A nanobody against a bacterial helix-turn-helix domain

The starting design is a nanobody (VHH) of 124 residues, modelled against a helical face and an adjoining loop of a helix-turn-helix domain from Pseudomonadota. Every structure here is a prediction, and every outcome is inferred from those structures, not measured.

Target sequence: MDLQAIFTTRFKQARKAKKLTQEQLGIAIGLDEFVASTRINRYEKGIHLPDLQTLARIAEILDVPPAFFFAEDVLAENILIFKMNNNEKKASMKTNPLQNKFSDLK

Starting nanobody: QVQLQESGGGLVQAGGSLRLSCTVSGRISRNYSMGWFRQAAGKGREFVAAMIEKINFTYHTDSVKGRFTISKDSAKNTMYLQMNSLKPEDTAVYYCAHGDRAGYVMTPSSYDNWGQGTQVTVSS

Structure prediction before any mutation:
Amino acid sequence: MDLQAIFTTRFKQARKAKKLTQEQLGIAIGLDEFVASTRINRYEKGIHLPDLQTLARIAEILDVPPAFFFAEDVLAENILIFKMNNNEKKASMKTNPLQNKFSDLK
Amino acid sequence: QVQLQESGGGLVQAGGSLRLSCTVSGRISRNYSMGWFRQAAGKGREFVAAMIEKINFTYHTDSVKGRFTISKDSAKNTMYLQMNSLKPEDTAVYYCAHGDRAGYVMTPSSYDNWGQGTQVTVSS
């Protein structure tokens, strides 16, 4: 498992999906405009890894669960589907089957 | 010295709409971000939406996405929050905020200047 390659692929995928430039993402997570694009580019190329606080901010702005960045193809897709279904669960008063699946995941 | 003035709050029935305004005046050395926060009675101040005009970036918290829209009229130095499909849970004092340096847009400490707030009350 090449975790660095997974991370850089998912990072770029999430950023592109939100239609944000590297500069825009960097500014949105609190980086100074003069270093924003350089810092994000280094994360995307795998030269530097963000710390967990920075990654949490990136995940929030890109609207993906942090786990997405470390998931291979099918798992990454399922994580996004799970997030979408969980949002529908919050909009419903009904019992949600996904909540039962959480209790089964031991 | 940046000064912020909110207006547009009031009482509205659930499902209704309001548009909040925030006029910015005074000396602005750098306009990094503008934001809307809200505080319900007995609660902490909660992020609602933010914008960074220079890069055409806007962001809305999940609970208001699709219902609230942040925007700006640069000719009037006025930021707006259009609030549609209002719910009783949206009842709060709404504050506009301005940050003139780098900072994470969802964090209140990233903002240097705050308005005095405008009450929004959504009745069922």

Residues are numbered sequentially along each chain, not by an antibody scheme. The nanobody's CDR2 lays I52 against target I27, I55 against Q24 and I27, and F57 against L20, A28 and I61, while its Y59 hydrogen-bonds to target E60. From CDR3, Y104 lies across target I29, R57 and I61, and M106 meets E60. Y32 of CDR1 also rests on I27. Nanobody R30 and K54 form salt bridges with E33 in the target's loop.

Each mutant is compared with the parent sequence, meaning the best design up to that point. Mutations are always in the nanobody.

The first mutant combines N31I in CDR1 with S110G in CDR3, and its predicted affinity is higher. Neither position keeps a consistent contact with the target, before or after, so the contacts do not explain the gain, and neither mutation can be credited alone. Both are carried forward in the parent sequence.

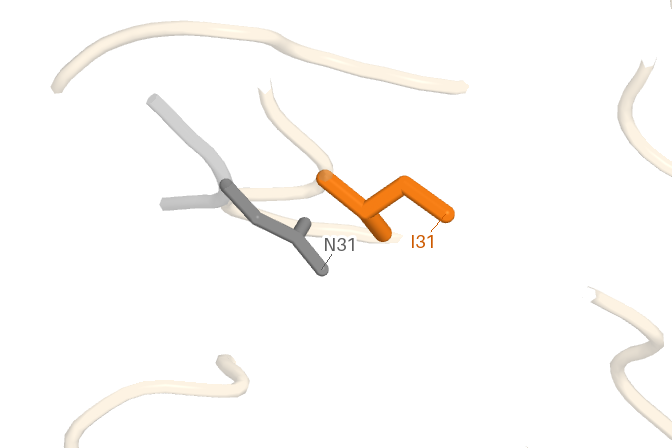
Close-up of N31I, with the old side chain gray and the new one orange; target residues, blue in these views, are too distant to be drawn here. Dashes in these pictures mark polar contacts in a single prediction; only those that persist from model to model count as bonds in the text.

Y32S with F57W is strongly disfavored by the calculation. In the parent sequence, Y32 now only grazes target I27, L31 and E33, while F57 fits against L20, A28 and I61. The mutant cannot be placed reliably on the target. Removing the CDR1 ring or crowding a larger one into the nonpolar CDR2 site could each be responsible.

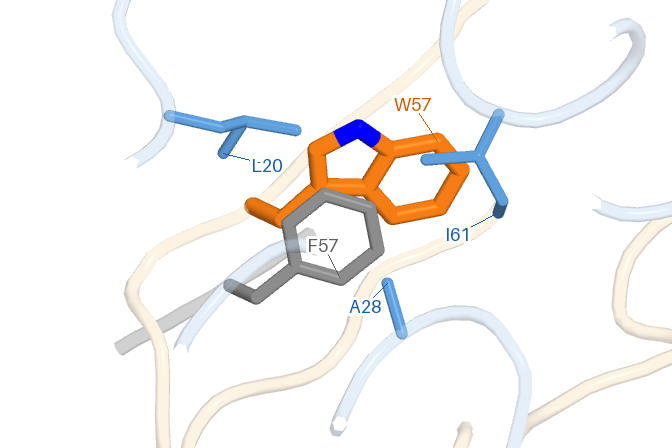
F57W with target L20, A28 and I61.

K54H, in CDR2, leaves predicted affinity about the same. Lysine lies against target E33 and forms a salt bridge, whereas histidine offers it a hydrogen bond. Small gains appear elsewhere, including closer contact between nanobody Y32 and target I27. A full positive charge seems dispensable here when a polar partner for E33 remains. The parent sequence keeps K54.

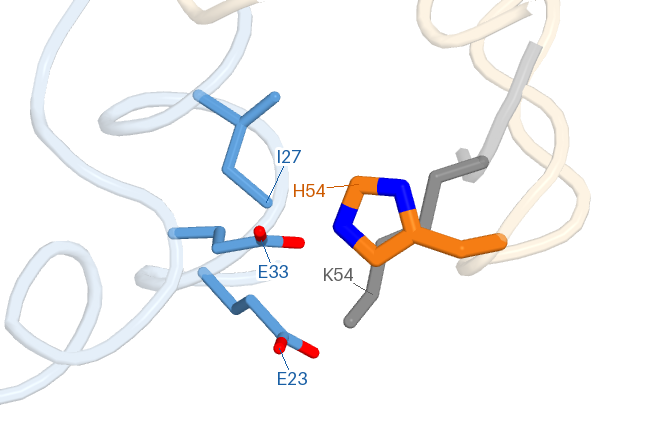
K54H with target E23, I27 and E33.

Pairing Y32S with A102P is predicted to impair binding severely. A102, in CDR3, just brushes target loop residues G30, L31 and D32, and the mutant finds no dependable position. Proline may constrain the CDR3 backbone unfavorably, but its effect cannot be separated from the loss of the tyrosine.

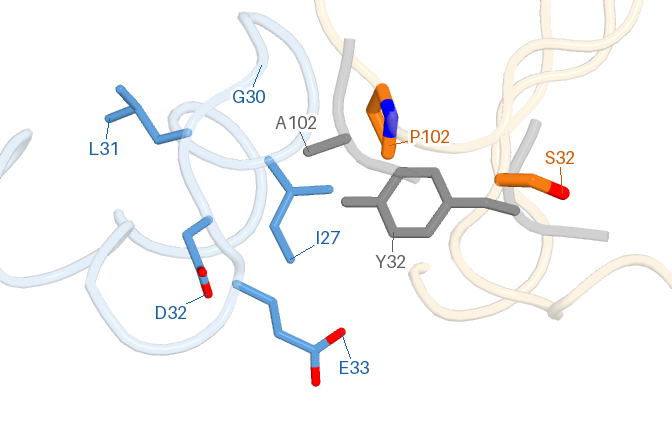
A102P and Y32S with target I27, G30, L31, D32 and E33.

With I52K, predicted affinity is much lower. Lysine still rests on target I27, as isoleucine does, although nanobody K54 loses its close fit against E33. The likely cost is that of bringing a charged group into a nonpolar site, where it sheds water without gaining a partner.

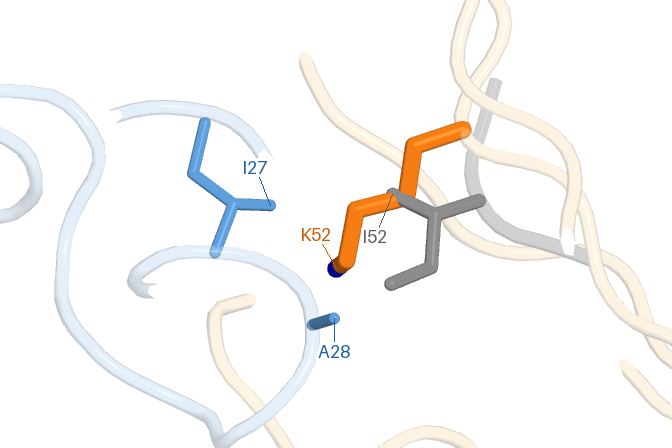
I52K with target I27 and A28.

The calculation is essentially indifferent to Y32W. Tryptophan settles against target I27 and E33, which tyrosine only skims, yet the closer contact brings no clear advantage. The position evidently has room for a larger aromatic ring. Y32 stays in the parent sequence.

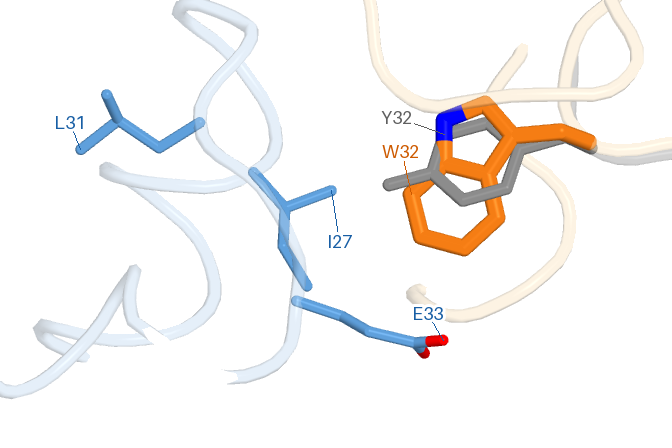
Y32W with target I27, L31 and E33.

I52Q is heavily disfavored by the calculation. Glutamine lies against target A28 in place of I27, and the nanobody shifts. CDR3 gains contacts with I29 and E60, but nanobody R30 loses its salt bridge to E33 and Y104 leaves I29. Since a neutral amide also fares badly, the problem at position 52 appears to be polarity or shape, beyond charge alone.

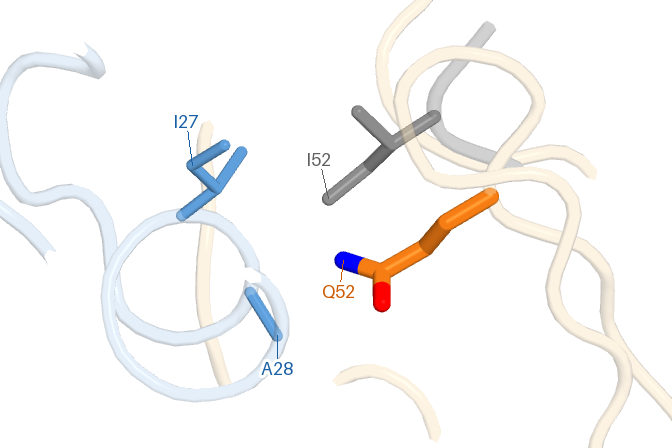
I52Q with target I27 and A28.

Y32M lowers predicted affinity sharply. Although the tyrosine has only glancing contact with the target, the methionine mutant has no well-defined placement. Set beside the tolerated tryptophan, this suggests that an aromatic ring matters here, perhaps by supporting the nanobody's own loops, and that a flexible nonpolar chain cannot replace it.

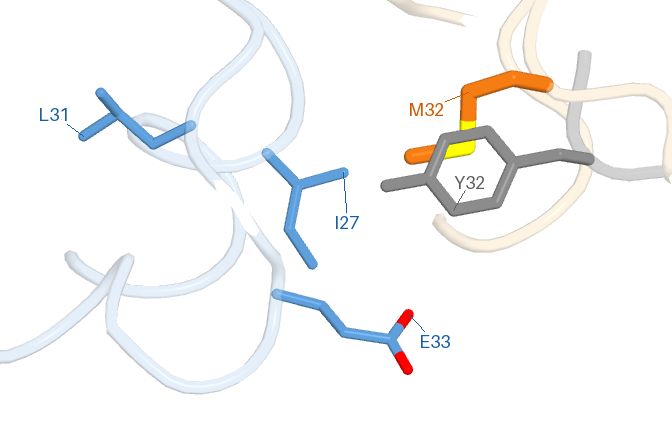
Y32M with target I27, L31 and E33.

I55S, in CDR2, is predicted to impair binding greatly. Isoleucine covers target Q24 and I27, while the short, polar serine makes no lasting contact. Nanobody Y59 gains contacts with A28 and the Q24 backbone, but the salt bridge from K54 to target E33 disappears. The loss of nonpolar cover over this helix probably outweighs the gains.

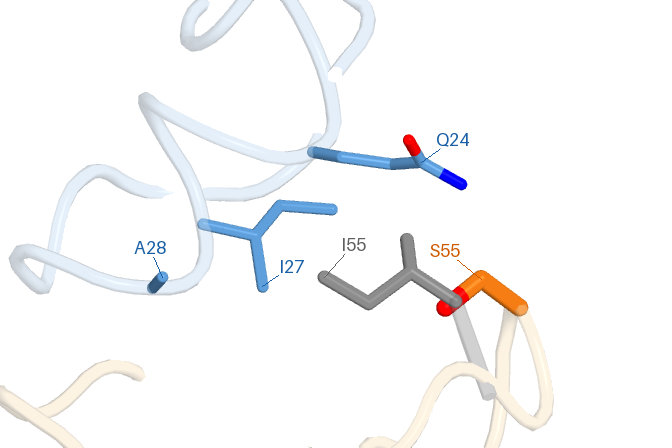
I55S with target Q24, I27 and A28.

For Y32S together with Y104S, predicted affinity is far lower. The mutant gives up both the CDR1 ring and the CDR3 ring that spans target I29, R57 and I61, and the calculation settles on no convincing complex. Serine can supply neither ring's surface, but the share of each mutation is unknown.

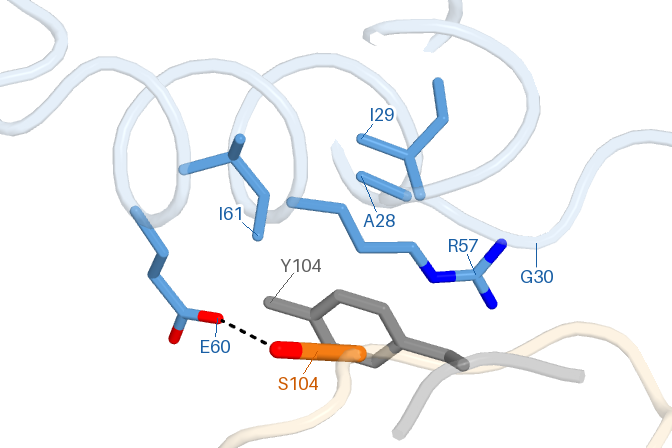
Y104S with target A28, I29, G30, R57, E60 and I61.

A102Y is strongly disfavored by the calculation. Where alanine hardly reaches the target loop, tyrosine contacts I27 and the stretch from G30 to E33, hydrogen-bonding to E33. Nanobody K54 meanwhile loses its snug contact with that glutamate. The added contacts do not account for the result, though the ring may crowd a spot better suited to a small residue.

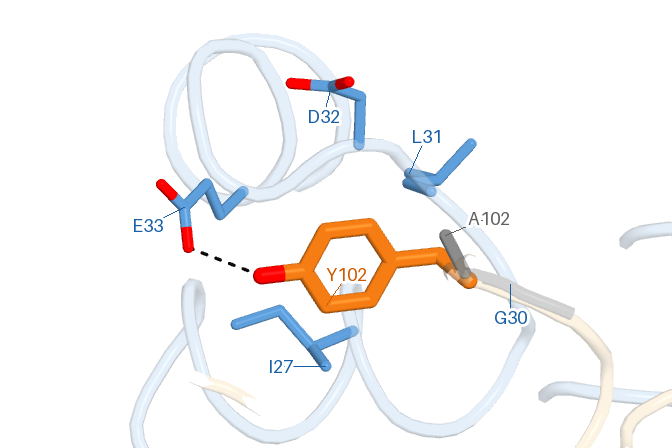
A102Y with target I27, G30, L31, D32 and E33.

M106L, in CDR3, is predicted to improve binding. Methionine lies against target E60 alone, whereas leucine also reaches I61. The branched, less flexible side chain plausibly completes the nonpolar cluster that nanobody F57, Y59 and Y104 form around that isoleucine. Y104 also gains a hydrogen bond to E60, but this appears in several disfavored mutants too and is a weak explanation by itself. L106 joins N31I and S110G in the parent sequence.

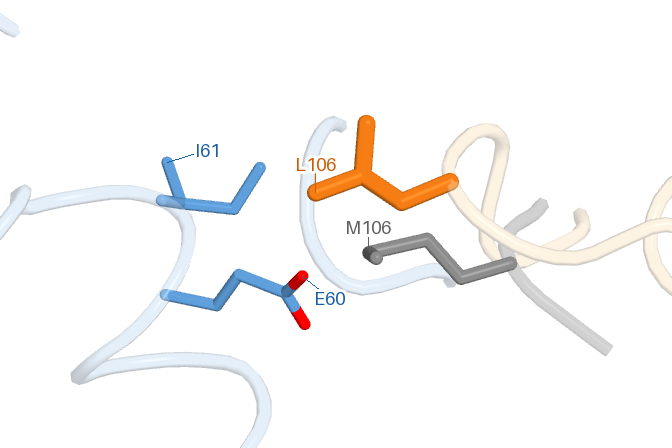
M106L with target E60 and I61.

Combining Y32R with Y59L gives much lower predicted affinity. In the parent sequence, Y59 hydrogen-bonds to the backbone of target E60 and leans on I61. Leucine cannot make that bond, and arginine replaces the aromatic ring at 32 with a charged chain. No reliable arrangement emerges, and either mutation could be the cause.

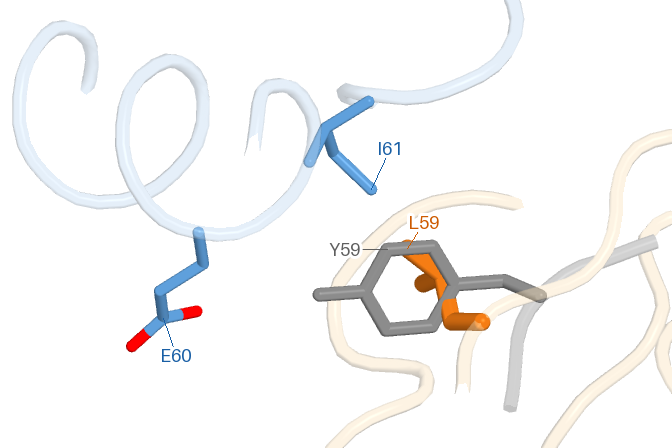
Y59L with target E60 and I61.

Y32K with Y104F is predicted to impair binding markedly, and the mutant's position on the target is uncertain. Phenylalanine keeps the ring at 104 but lacks the hydroxyl available to bond with target E60. Because position 32 loses its ring at the same time, this does not show that the hydroxyl is essential.

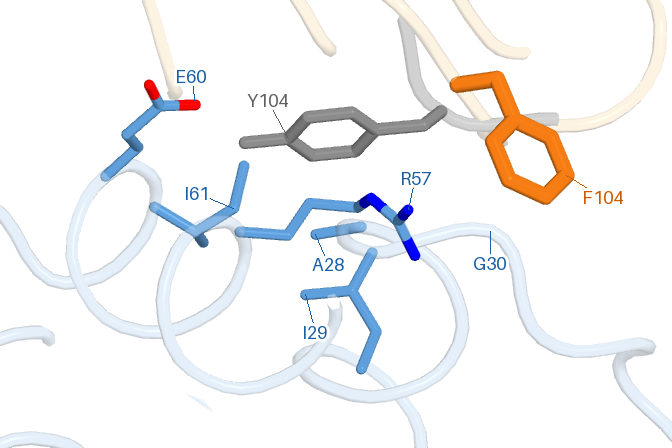
Y104F with target A28, I29, G30, R57, E60 and I61.

Predicted affinity falls steeply with Y104N. Asparagine retains contact with target I29 but loses R57, I61 and the hydrogen bond to E60. This single mutation isolates the importance of the tyrosine, whose long, flat side chain apparently bridges the two target helices in a way a short amide cannot.

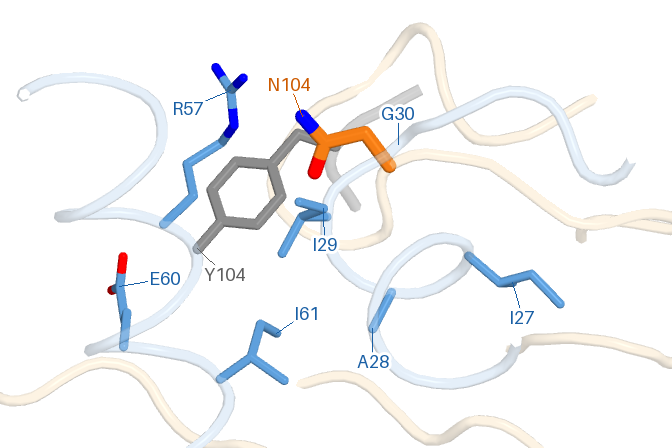
Y104N with target I27, A28, I29, G30, R57, E60 and I61.

The CDR3 pair Y104T and V105Q is greatly disfavored by the calculation. V105 makes only faint contact with target A28 in the parent sequence, and the mutant cannot be positioned with confidence. Shortening residue 104 could suffice, judging from Y104N, which leaves the effect of the glutamine unresolved.

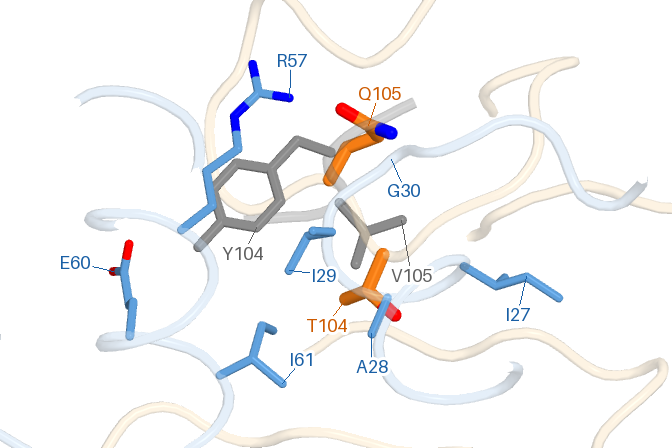
Y104T and V105Q, laid onto the parent sequence's pose, with target I27, A28, I29, G30, R57, E60 and I61.

I52N brings a large drop in predicted affinity. The isoleucine that rests on target I27 gives way to a small amide, and no trustworthy complex results. Together with lysine and glutamine, this points to a site that disfavors polar side chains, whether long or short.

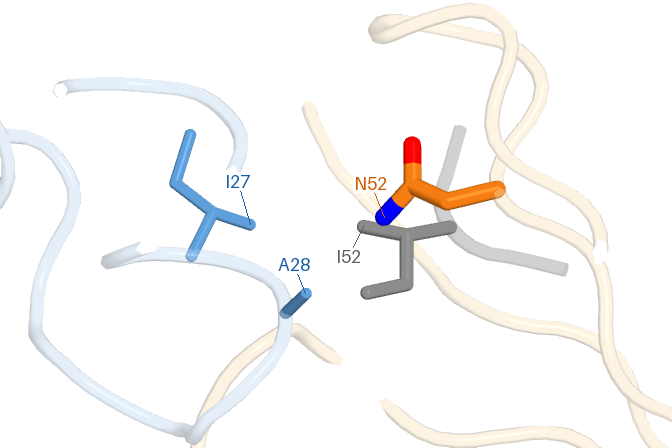
I52N with target I27 and A28.

S33A with Y104S is predicted to impair binding substantially, leaving the nanobody without a clear placement. S33, in CDR1, has no persistent target contact in the parent sequence, while Y104 engages target I29, R57, E60 and I61. The missing tyrosine is the likelier cause, although S33A is not tested alone.

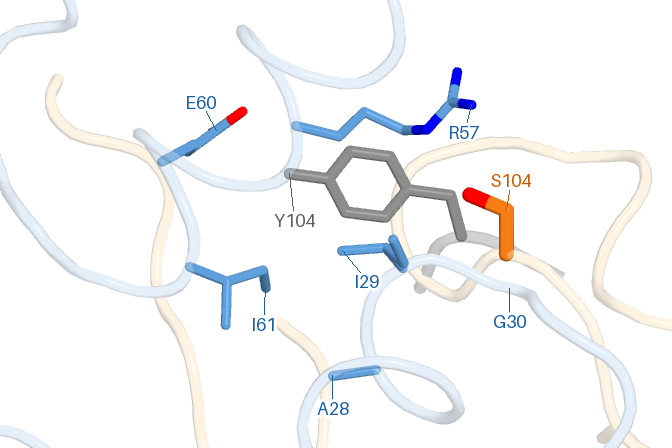
Y104S with target A28, I29, G30, R57, E60 and I61.

The best design overall carries N31I, M106L and S110G. Its predicted affinity is far higher than that of the starting design, and its interface is modelled with moderate confidence.

Final nanobody: QVQLQESGGGLVQAGGSLRLSCTVSGRISRIYSMGWFRQAAGKGREFVAAMIEKINFTYHTDSVKGRFTISKDSAKNTMYLQMNSLKPEDTAVYYCAHGDRAGYVLTPSGYDNWGQGTQVTVSS

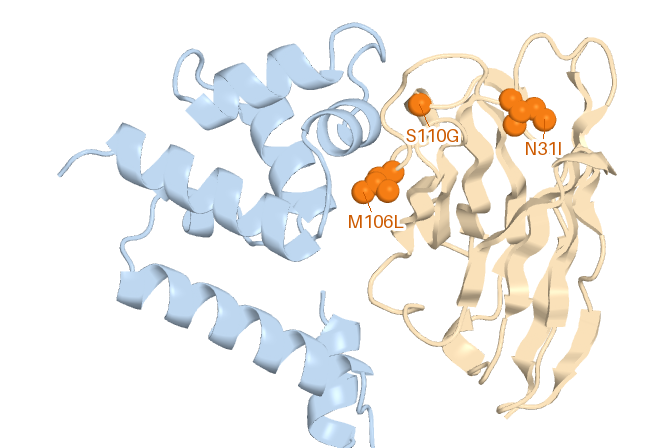
The whole final complex, with the target pale blue, the nanobody pale orange and the side chains that differ from the start shown as orange spheres.

For this target, the predictions favor nonpolar cover over the helical surface formed by its I27, A28, I29 and I61. On the nanobody, that means isoleucine at 52 and 55, a tyrosine at 104 that reaches across to target R57 and E60, and leucine in preference to methionine at 106. Position 32 appears to need an aromatic ring, tyrosine or tryptophan, despite its light contact. Nanobody F57 and Y59 also sit in the interface, but neither is mutated alone, so their requirements are less certain. At the edge, target E33 pairs with nanobody R30 and K54, and histidine serves about as well at 54.

The predictions argue against polar or charged residues at nanobody position 52, small polar ones at 55 or 104, loss of the ring at 32 and a bulky ring at 102. Extra contacts alone do not raise predicted affinity. The favored pattern keeps the nonpolar center intact and refines the fit beside target I61.